Interviewer: One aspartate, near the end of a target helix, has both antibody chains reaching toward it. It belongs to a Salinibacter ruber transcriptional regulator with an XRE-family HTH domain.

The target sequence is: MPNPYDAGDYLSLEELGQLAKRRRREDGETQEDAAAALRVEQSNISRAESGRSNAKDVLFRLIRHYTELDVESEPHYRLVEK

The starting antibody Fv is: VH: QVQLVQSGAEVKKPGSSVKVSCKASGGNYYELISSWVRQAPGQGLEWMGWIRTSSGFTNYAQKFQGRVIITADESSNTAYMELNSLKSEDTAVYYCAKQFGSYRETDYGYIFEMLIIWGQGTMVTVSS VL: DIVLTQTPLSLPVSLGDQASISCRSSQSLENSEGMINFHWYLQKPGQSPKLLIYKVSNRASGVPDRFSGSGSGTDFTLKISRVEAEDLGVYFCSQRKGLRPVTFGAGTKLELK

Folding the sequences together gives this model.
Amino acid sequence: MPNPYDAGDYLSLEELGQLAKRRRREDGETQEDAAAALRVEQSNISRAESGRSNAKDVLFRLIRHYTELDVESEPHYRLVEK
Amino acid sequence: QVQLVQSGAEVKKPGSSVKVSCKASGGNYYELISSWVRQAPGQGLEWMGWIRTSSGFTNYAQKFQGRVIITADESSNTAYMELNSLKSEDTAVYYCAKQFGSYRETDYGYIFEMLIIWGQGTMVTVSS
Amino acid sequence: DIVLTQTPLSLPVSLGDQASISCRSSQSLENSEGMINFHWYLQKPGQSPKLLIYKVSNRASGVPDRFSGSGSGTDFTLKISRVEAEDLGVYFCSQRKGLRPVTFGAGTKLELK
């Protein structure tokens, strides 16, 4: 049962990748089609849809391309030992 | 329910341009592709191009490349098709067709549904 | 361009008949991920086309179950189990494969004998 995700939801990179892949496939397009449209290598589409941190820029472009949404990052602050 | 309303009929002279609008209203759907398709009198359907409104990416039929411009204004939910250098052979009904996705909630979660809705058509007559 | 060839171009029927319309593509419509963007439309006289079947076999909302679509590869079929007067008009198949040009079949006119 797919989660549609909506504006206001907080997603991990992996979940953003799943959303991008889902919307691309519902539109009936392959990773190669997405790669041609975004003018990137197909492997970058694959990494982005897998939620790899080194493909975040392509992932955000996929979200903007296949959805009506954009991605907004919120900073998190972590306490660490000195 | 989503409805597409196109701008009214136009009579044009050869060499001029026409710009047809297509406004979507109603419904709770997300829009994917907006396509423009024309139908000359007594003829079949001829694809002119489409725009992915979310990104502005356009794909034009080779026959119309250089003469057609497809745009979208997300703030008004309106797509536009402009056809330049009109000839008598361009006399046709011009349709917009929009592809939408939606999810229907069920007891088992969500089911994806595709909708493809056509506007009422815009008659463009090119004559001297 | 992918050519869609519809047969027959004219299909005379009596009300209550079963009808079958074929659409053949010049190349496989299945992409590398197994998806097929192949659709059927009905255009009644004086109206814009309306979606009947999307992605080969899925009935659009409000389309009666007497309509069914099937096919794979290059061969696709629309069937109407019992033709009603509201079913008369011109049926078109369409395809979109990646960023290639979108194409339509020439149409099949379903008409009374």
């Amino acid at each position: 049962m797919p989660n549609p995700y909506d504006a206001g939801d907080y997603l991990s990179l992996e979940e953003l990748g799943q959303l991008a892949k889902r919307r691309r496939r519902e539109d009936g397009e392959t990773q190669e089609d997405a790669a041609a449209a975004l003018r990137v290598e197909q492997s970058n589409i694959s990494r982005a849809e897998s939620g790899r941190s080194n493909a975040k820029d392509v992932l955000f472009r996929l979200i903007r391309h296949y959805t009506e949404l954009d991605v907004e990052s919120e900073p998190h602050y972590r306490l660490v030992e000195k | 329910q989503v409805q597409l309303v196109q701008s009214g009929a136009e009579v044009k002279k050869p060499g001029s341009s026409v710009k047809v609008s297509c406004k979507a209203s109603g419904g709770n759907y997300y829009e994917l592709i907006s396509s423009w398709v024309r139908q000359a009198p007594g003829q079949g359907l001829e694809w002119m191009g489409w725009i992915r409104t979310s990104s502005g990416f356009t794909n034009y039929a080779q026959k119309f490349q250089g003469r057609v411009i497809i745009t979208a204004d997300e703030s008004s939910n309106t797509a536009y098709m402009e056809l330049n250098s009109l000839k008598s052979e361009d006399t046709a009904v011009y349709y917009c067709a929009k592809q939408f996705g939606s999810y229907r909630e069920t007891d088992y979660g969500y089911i994806f549904e595709m909708l493809i809705i056509w506007g009422q058509g815009t008659m463009v007559t090119v004559s001297s | 361009d992918i050519v869609l060839t519809q047969t027959p171009l004219s299909l005379p029927v009596s009300l209550g008949d079963q009808a079958s319309i074929s659409c053949r593509s010049s190349q496989s419509l299945e992409n590398s991920e197994g998806m097929i963007n192949f659709h059927w439309y009905l255009q009644k006289p004086g109206q814009s086309p309306k979606l009947l079947i999307y992605k080969v076999s899925n009935r659009a909302s409000g389309v009666p179950d007497r309509f069914s679509g099937s096919g794979s590869g290059t061969d696709f079929t629309l069937k109407i189990s019992r033709v009603e007067a509201e079913d008369l008009g011109v049926y078109f198949c369409s395809q979109r494969k990646g960023l290639r040009p979108v194409t339509f079949g020439a149409g099949t006119k379903l008409e009374l004998k």

How does the site look?

Designer: That aspartate is D27, in an acidic stretch with E26 and E29. Residues marked H: or L: belong to the antibody's heavy or light chain, numbered sequentially along each, and unprefixed residues are the target's. All structures are computed, and each effect comes from a model's assessment of the interface, with nothing measured.

Interviewer: Each round is compared with the working design, the best so far. What does H:F112G do in CDR-H3?

Designer: It is predicted to weaken binding. The phenylalanine ring lies against E26, which glycine hardly reaches. H:Y30 also loses its contacts with R23 and E26, and H:Y103 leaves P4, though L:N37 gains a hydrogen bond to the D27 backbone. The ring may support its neighbours as well as covering E26, and it stays.

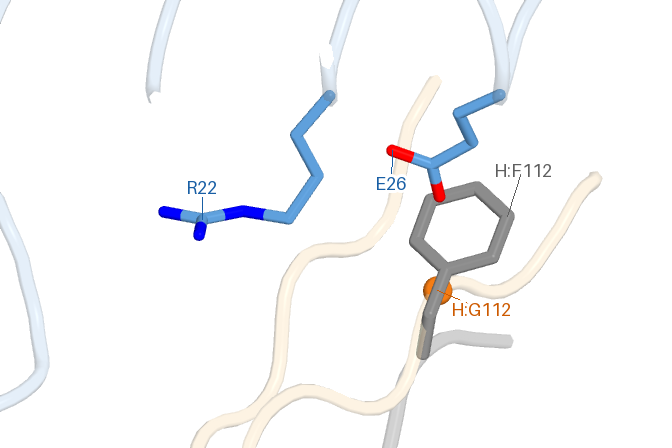
H:F112G is shown near R22 and E26, with the old side chain gray, the new one orange and target residues blue. The close-ups each come from a single predicted structure, whose polar contacts are dashed; the text goes by what most predictions agree on, which may be fewer bonds.

Interviewer: What about H:Y108M together with L:R96G?

Designer: Predicted binding is much weaker. The heavy-chain position only grazes M1 with either residue. In CDR-L3, however, L:R96 forms salt bridges with D27 and E29 and a hydrogen bond to the D27 backbone, while glycine makes no lasting contact. H:Y30 also loses its bond to E26. I suspect the missing arginine, but a paired edit cannot settle that. Neither edit is kept.

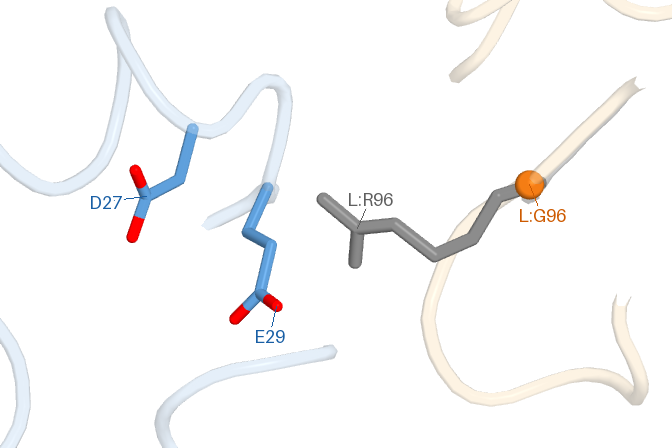
L:R96G is shown with target residues D27 and E29.

Interviewer: And H:R52K, in CDR-H2?

Designer: Predicted binding is about the same. Lysine preserves the salt bridges to D27 and E29 and still rests against H65. The arginine's hydrogen bond to H65 and its contact with Y66 disappear, as does the bond from H:S54 to the H65 backbone. That suggests the positive charge matters more than those extras. With no gain, arginine remains.

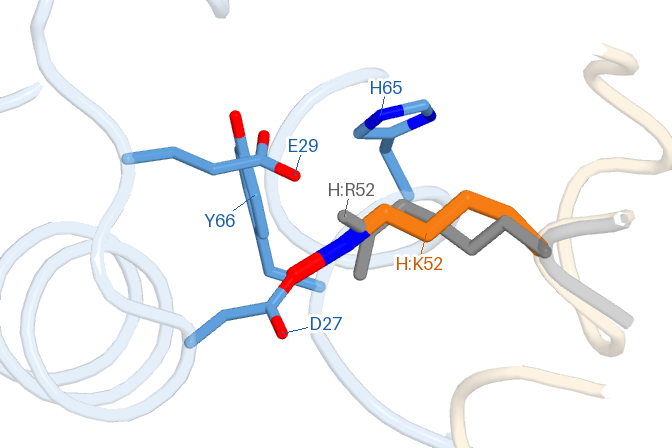
H:R52K is shown with D27, E29, H65 and Y66.

Interviewer: How does H:F112Y fare alongside L:E33N?

Designer: The pair is predicted to weaken binding sharply. Tyrosine still covers E26. In CDR-L1, though, L:E33 pairs with the positive R24 and R25, touches T30 and bonds to the Q31 backbone, whereas neutral asparagine only bonds to the E29 backbone. H:Y103 and H:Y110 also leave P4, and H:Y30 loses its bond to E26. The lost charge pairing is a plausible cause, although the added hydroxyl could contribute. Both edits are dropped.

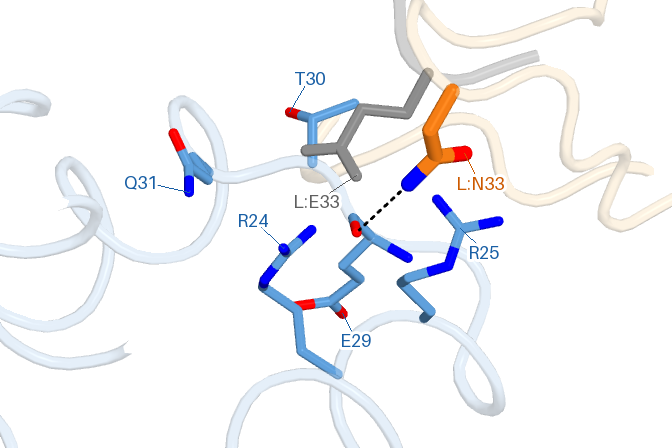
L:E33N is shown with R24, R25, E29, T30 and Q31.

Interviewer: What happens with H:Y110H and L:R96I?

Designer: They leave predicted binding far weaker. H:Y110 lies against P4, a common pairing of aromatic ring and proline, while the smaller histidine just brushes P2. Isoleucine has no charge to offer D27 or E29 and holds no stable target contact. Either loss could matter, and the working design takes neither edit.

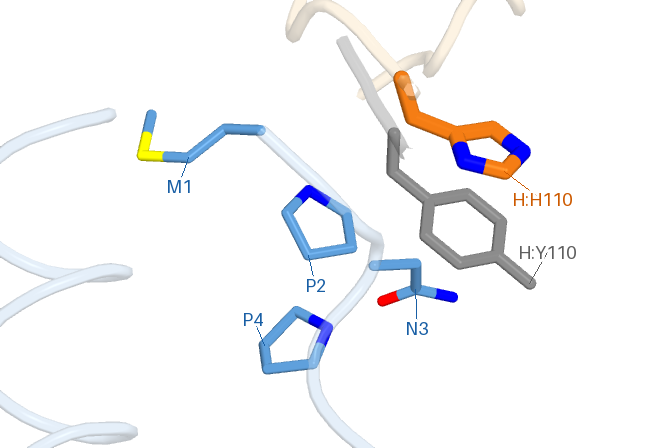
H:Y110H is shown beside target residues M1, P2, N3 and P4.

Interviewer: What does H:L32I do in CDR-H1?

Designer: It leaves predicted binding essentially unchanged. Both leucine and isoleucine only skim D27, and neither hydrocarbon side chain can hydrogen bond to it. Elsewhere, H:Y110 picks up contact with M1 and L:R96 loses its salt bridge to D27, with no clear net effect. Leucine stays.

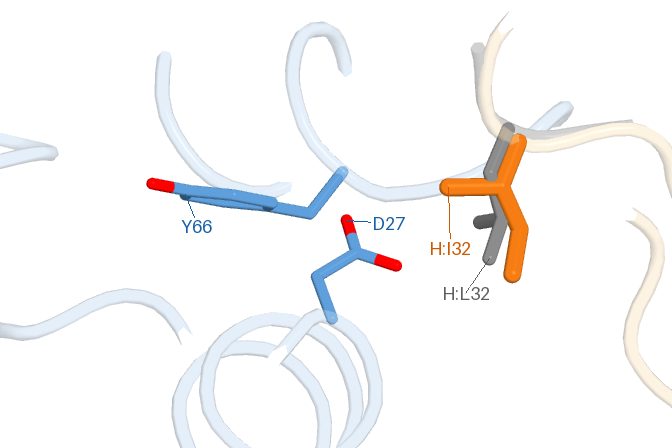
H:L32I is shown near D27 and Y66.

Interviewer: And L:R96N on its own?

Designer: That edit is predicted to weaken binding greatly. Asparagine is polar, but short and uncharged, and it keeps none of the arginine's contacts with D27 and E29. The bond from H:Y30 to E26 goes too. This round isolates the position, so losing the arginine could well account for the earlier glycine and isoleucine results. I infer that it needs reach and positive charge, and L:R96 is retained.

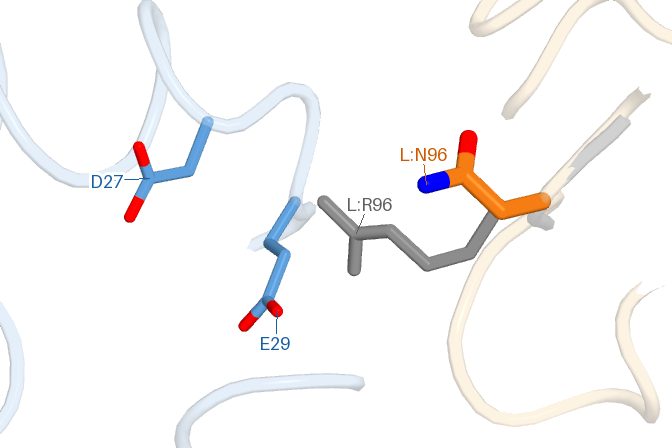
L:R96N is shown with D27 and E29.

Interviewer: What comes of H:S54D, in CDR-H2?

Designer: Predicted binding is weaker. The serine hydrogen bonds to the backbone of R64 and H65 at the end of a helix. Aspartate gives that up and sits against E68 instead. A helix end typically exposes carbonyl oxygens, which suit a hydroxyl donor, and a carboxylate beside a glutamate is probably unfavorable too. We keep the serine.

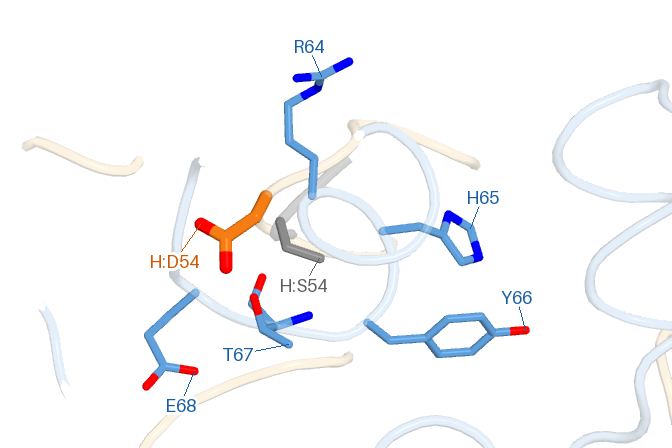
H:S54D is shown with R64, H65, Y66, T67 and E68.

Interviewer: How about H:Y30L, in CDR-H1?

Designer: It is predicted to weaken binding. Tyrosine rests against R23 and hydrogen bonds to E26, while leucine does neither and settles against E68. H:Y103 also loses its hydrogen bond to R22. The ring, the hydroxyl or both could be what is missed, so the tyrosine remains.

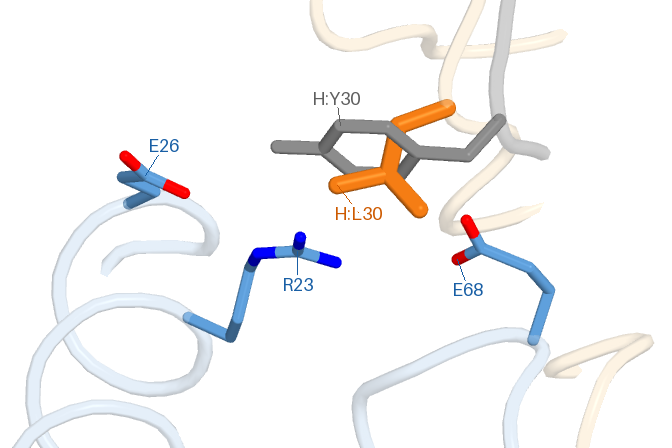
H:Y30L is shown with R23, E26 and E68.

Interviewer: What is the result of H:L32Y?

Designer: Predicted binding is stronger. Where leucine scarcely reaches D27, tyrosine lies against it and hydrogen bonds to E26. H:Y30 gives up its own bond to E26, yet the exchange comes out ahead. A longer side chain with a polar tip seems to suit this acidic surface, and H:Y32 enters the working design.

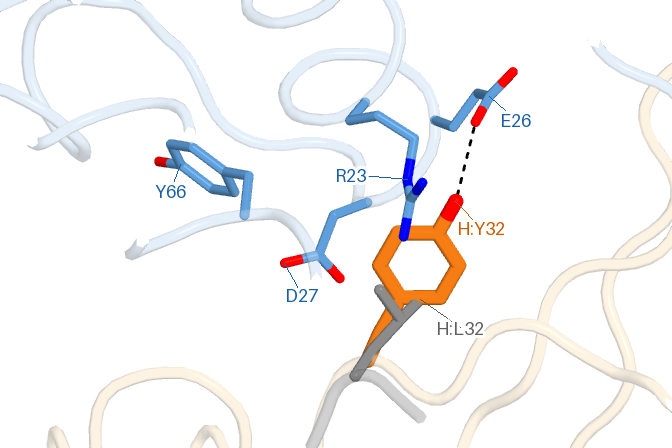
H:L32Y is shown with R23, E26, D27 and Y66.

Interviewer: From there, what do H:Y32R and L:L99Y do together?

Designer: They are predicted to strengthen binding. Arginine replaces the tyrosine's contacts with salt bridges to E26 and D27, although it also lies against the like-charged R23. In CDR-L3, leucine only grazes D33, A36 and A37. The new tyrosine sits against E29, D33 and A37, hydrogen bonding to E29 and the D33 backbone. Meanwhile H:Y30 leaves R23, and L:R96 loses its salt bridge to D27. Charge pairing and fuller packing could each help, so neither edit gets sole credit. Both are carried forward.

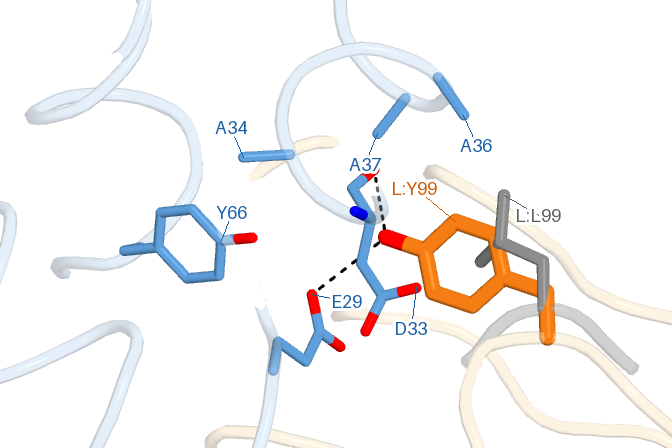
L:L99Y is shown with E29, D33, A34, A36, A37 and Y66.

Interviewer: What if that design takes H:R32S?

Designer: Its predicted binding becomes weaker. Serine removes the like-charge encounter with R23, but it also loses the salt bridges and makes only glancing contact with D27. H:Y30 returns to R23 and bonds to D6, and H:Y103 bonds to R22, without making up the difference. Reaching the acids appears to be worth the proximity to R23. Arginine stays, though this does not tell us whether it beats tyrosine here.

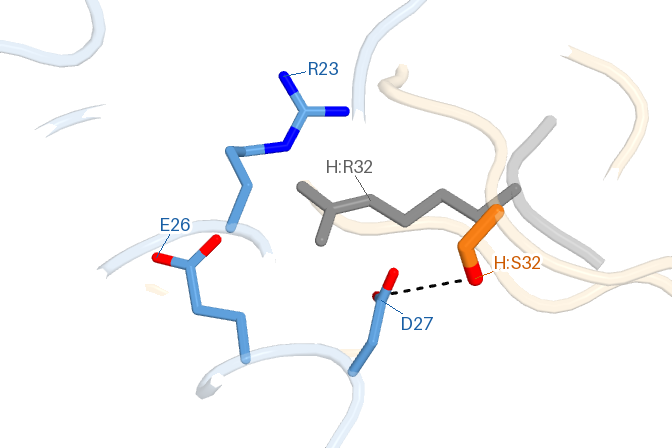
H:R32S is shown with R23, E26 and D27.

Interviewer: And H:Y30F?

Designer: There is no clear change in predicted binding. In this working design H:Y30 already rests against E68, and phenylalanine does likewise, while H:R32 gains some contact with D27. The hydroxyl looks dispensable in this setting. The leucine result may point to a preference for a ring, but it comes from a design with different neighbours. Tyrosine is kept.

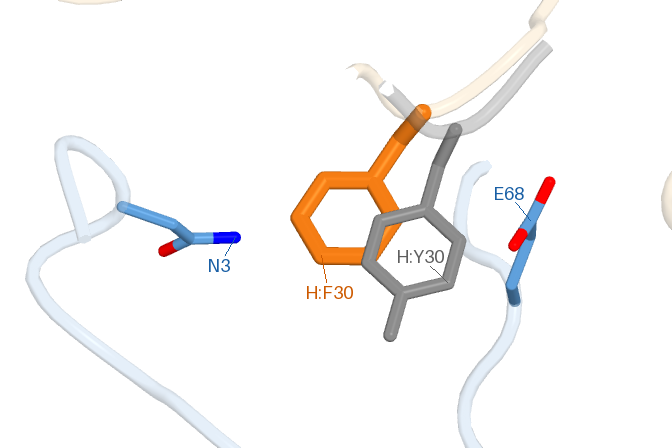
H:Y30F is shown near N3 and E68.

Interviewer: What does H:F112L do?

Designer: The edit is predicted to weaken binding. Leucine lies against E26 just as phenylalanine does, so the contacts do not explain the drop. Taken with the glycine result, it suggests that the size or flat shape of the ring matters. Phenylalanine remains.

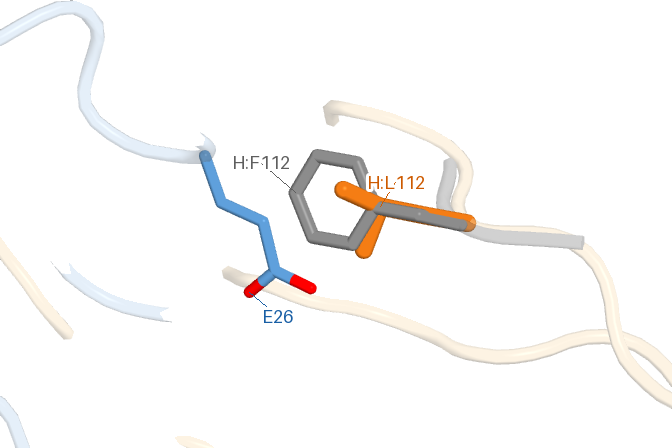
H:F112L is shown against E26.

Interviewer: How does L:Y99F compare?

Designer: Predicted binding holds roughly level. Phenylalanine loses the hydrogen bonds to E29 and the D33 backbone, and its ring lies against D33 and A36 where tyrosine covers E29, D33 and A37. Whatever this position contributes probably comes more from a ring on the helix surface than from the hydroxyl. The working design keeps tyrosine.

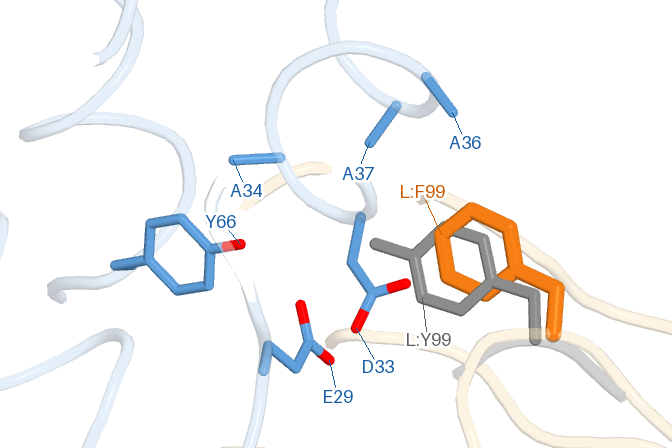
L:Y99F is shown with E29, D33, A34, A36, A37 and Y66.

Interviewer: What about H:R52I with H:S55T?

Designer: Together they make predicted binding much weaker. Isoleucine gives up the salt bridges to D27 and E29 and the contacts with H65 and Y66, touching A37 instead. Threonine loses the serine's hydrogen bond and contact with H65, and merely brushes A37 and L38. The surroundings shift too: H:R32 trades E26 for E29, H:Y30 meets Y66, and H:S54 loses the H65 backbone. Since lysine is tolerated at H:52, lost charge is a likely factor, but the threonine's share is unknown. Neither edit is adopted.

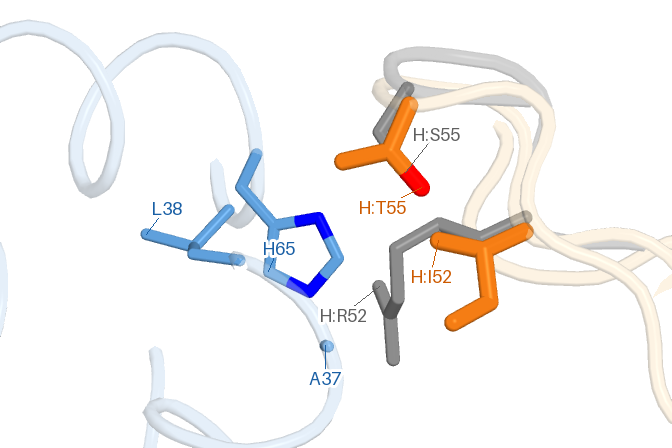
H:R52I and H:S55T are shown near A37, L38 and H65, with the old binder laid onto the new pose.

Interviewer: Which design comes out best overall?

Designer: The one that differs from the start by H:L32R and L:L99Y. Its predicted binding is much stronger than the starting design's, and its interface is modelled with confidence.

Its sequence is: VH: QVQLVQSGAEVKKPGSSVKVSCKASGGNYYERISSWVRQAPGQGLEWMGWIRTSSGFTNYAQKFQGRVIITADESSNTAYMELNSLKSEDTAVYYCAKQFGSYRETDYGYIFEMLIIWGQGTMVTVSS VL: DIVLTQTPLSLPVSLGDQASISCRSSQSLENSEGMINFHWYLQKPGQSPKLLIYKVSNRASGVPDRFSGSGSGTDFTLKISRVEAEDLGVYFCSQRKGYRPVTFGAGTKLELK

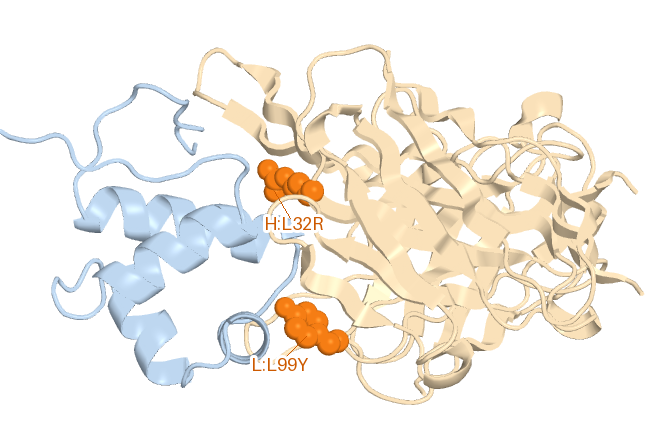
The whole final complex is shown with the target pale blue, the binder pale orange and the side chains that differ from the start as orange spheres.

Interviewer: So what does this target want from a binder?

Designer: The predictions favor long, positive side chains around E26, D27 and E29. That means arginine at L:96, arginine or lysine at H:52, and arginine at H:32, where tyrosine also improves on leucine. Beside that cluster, they favor an acid at L:33 facing R24 and R25 and a tyrosine at H:110 over P4, though the evidence for both comes from paired edits.

They also favor phenylalanine at H:112 against E26, and aromatic rings at H:30 and L:99, where the hydroxyls appear optional in the best design. Serine suits H:54 at the helix end, and serine at H:55 is the safer choice beside H65. The edits to avoid are those that shrink these rings, put an acid at H:54 next to E68, or leave short, uncharged side chains facing the acidic stretch around D27.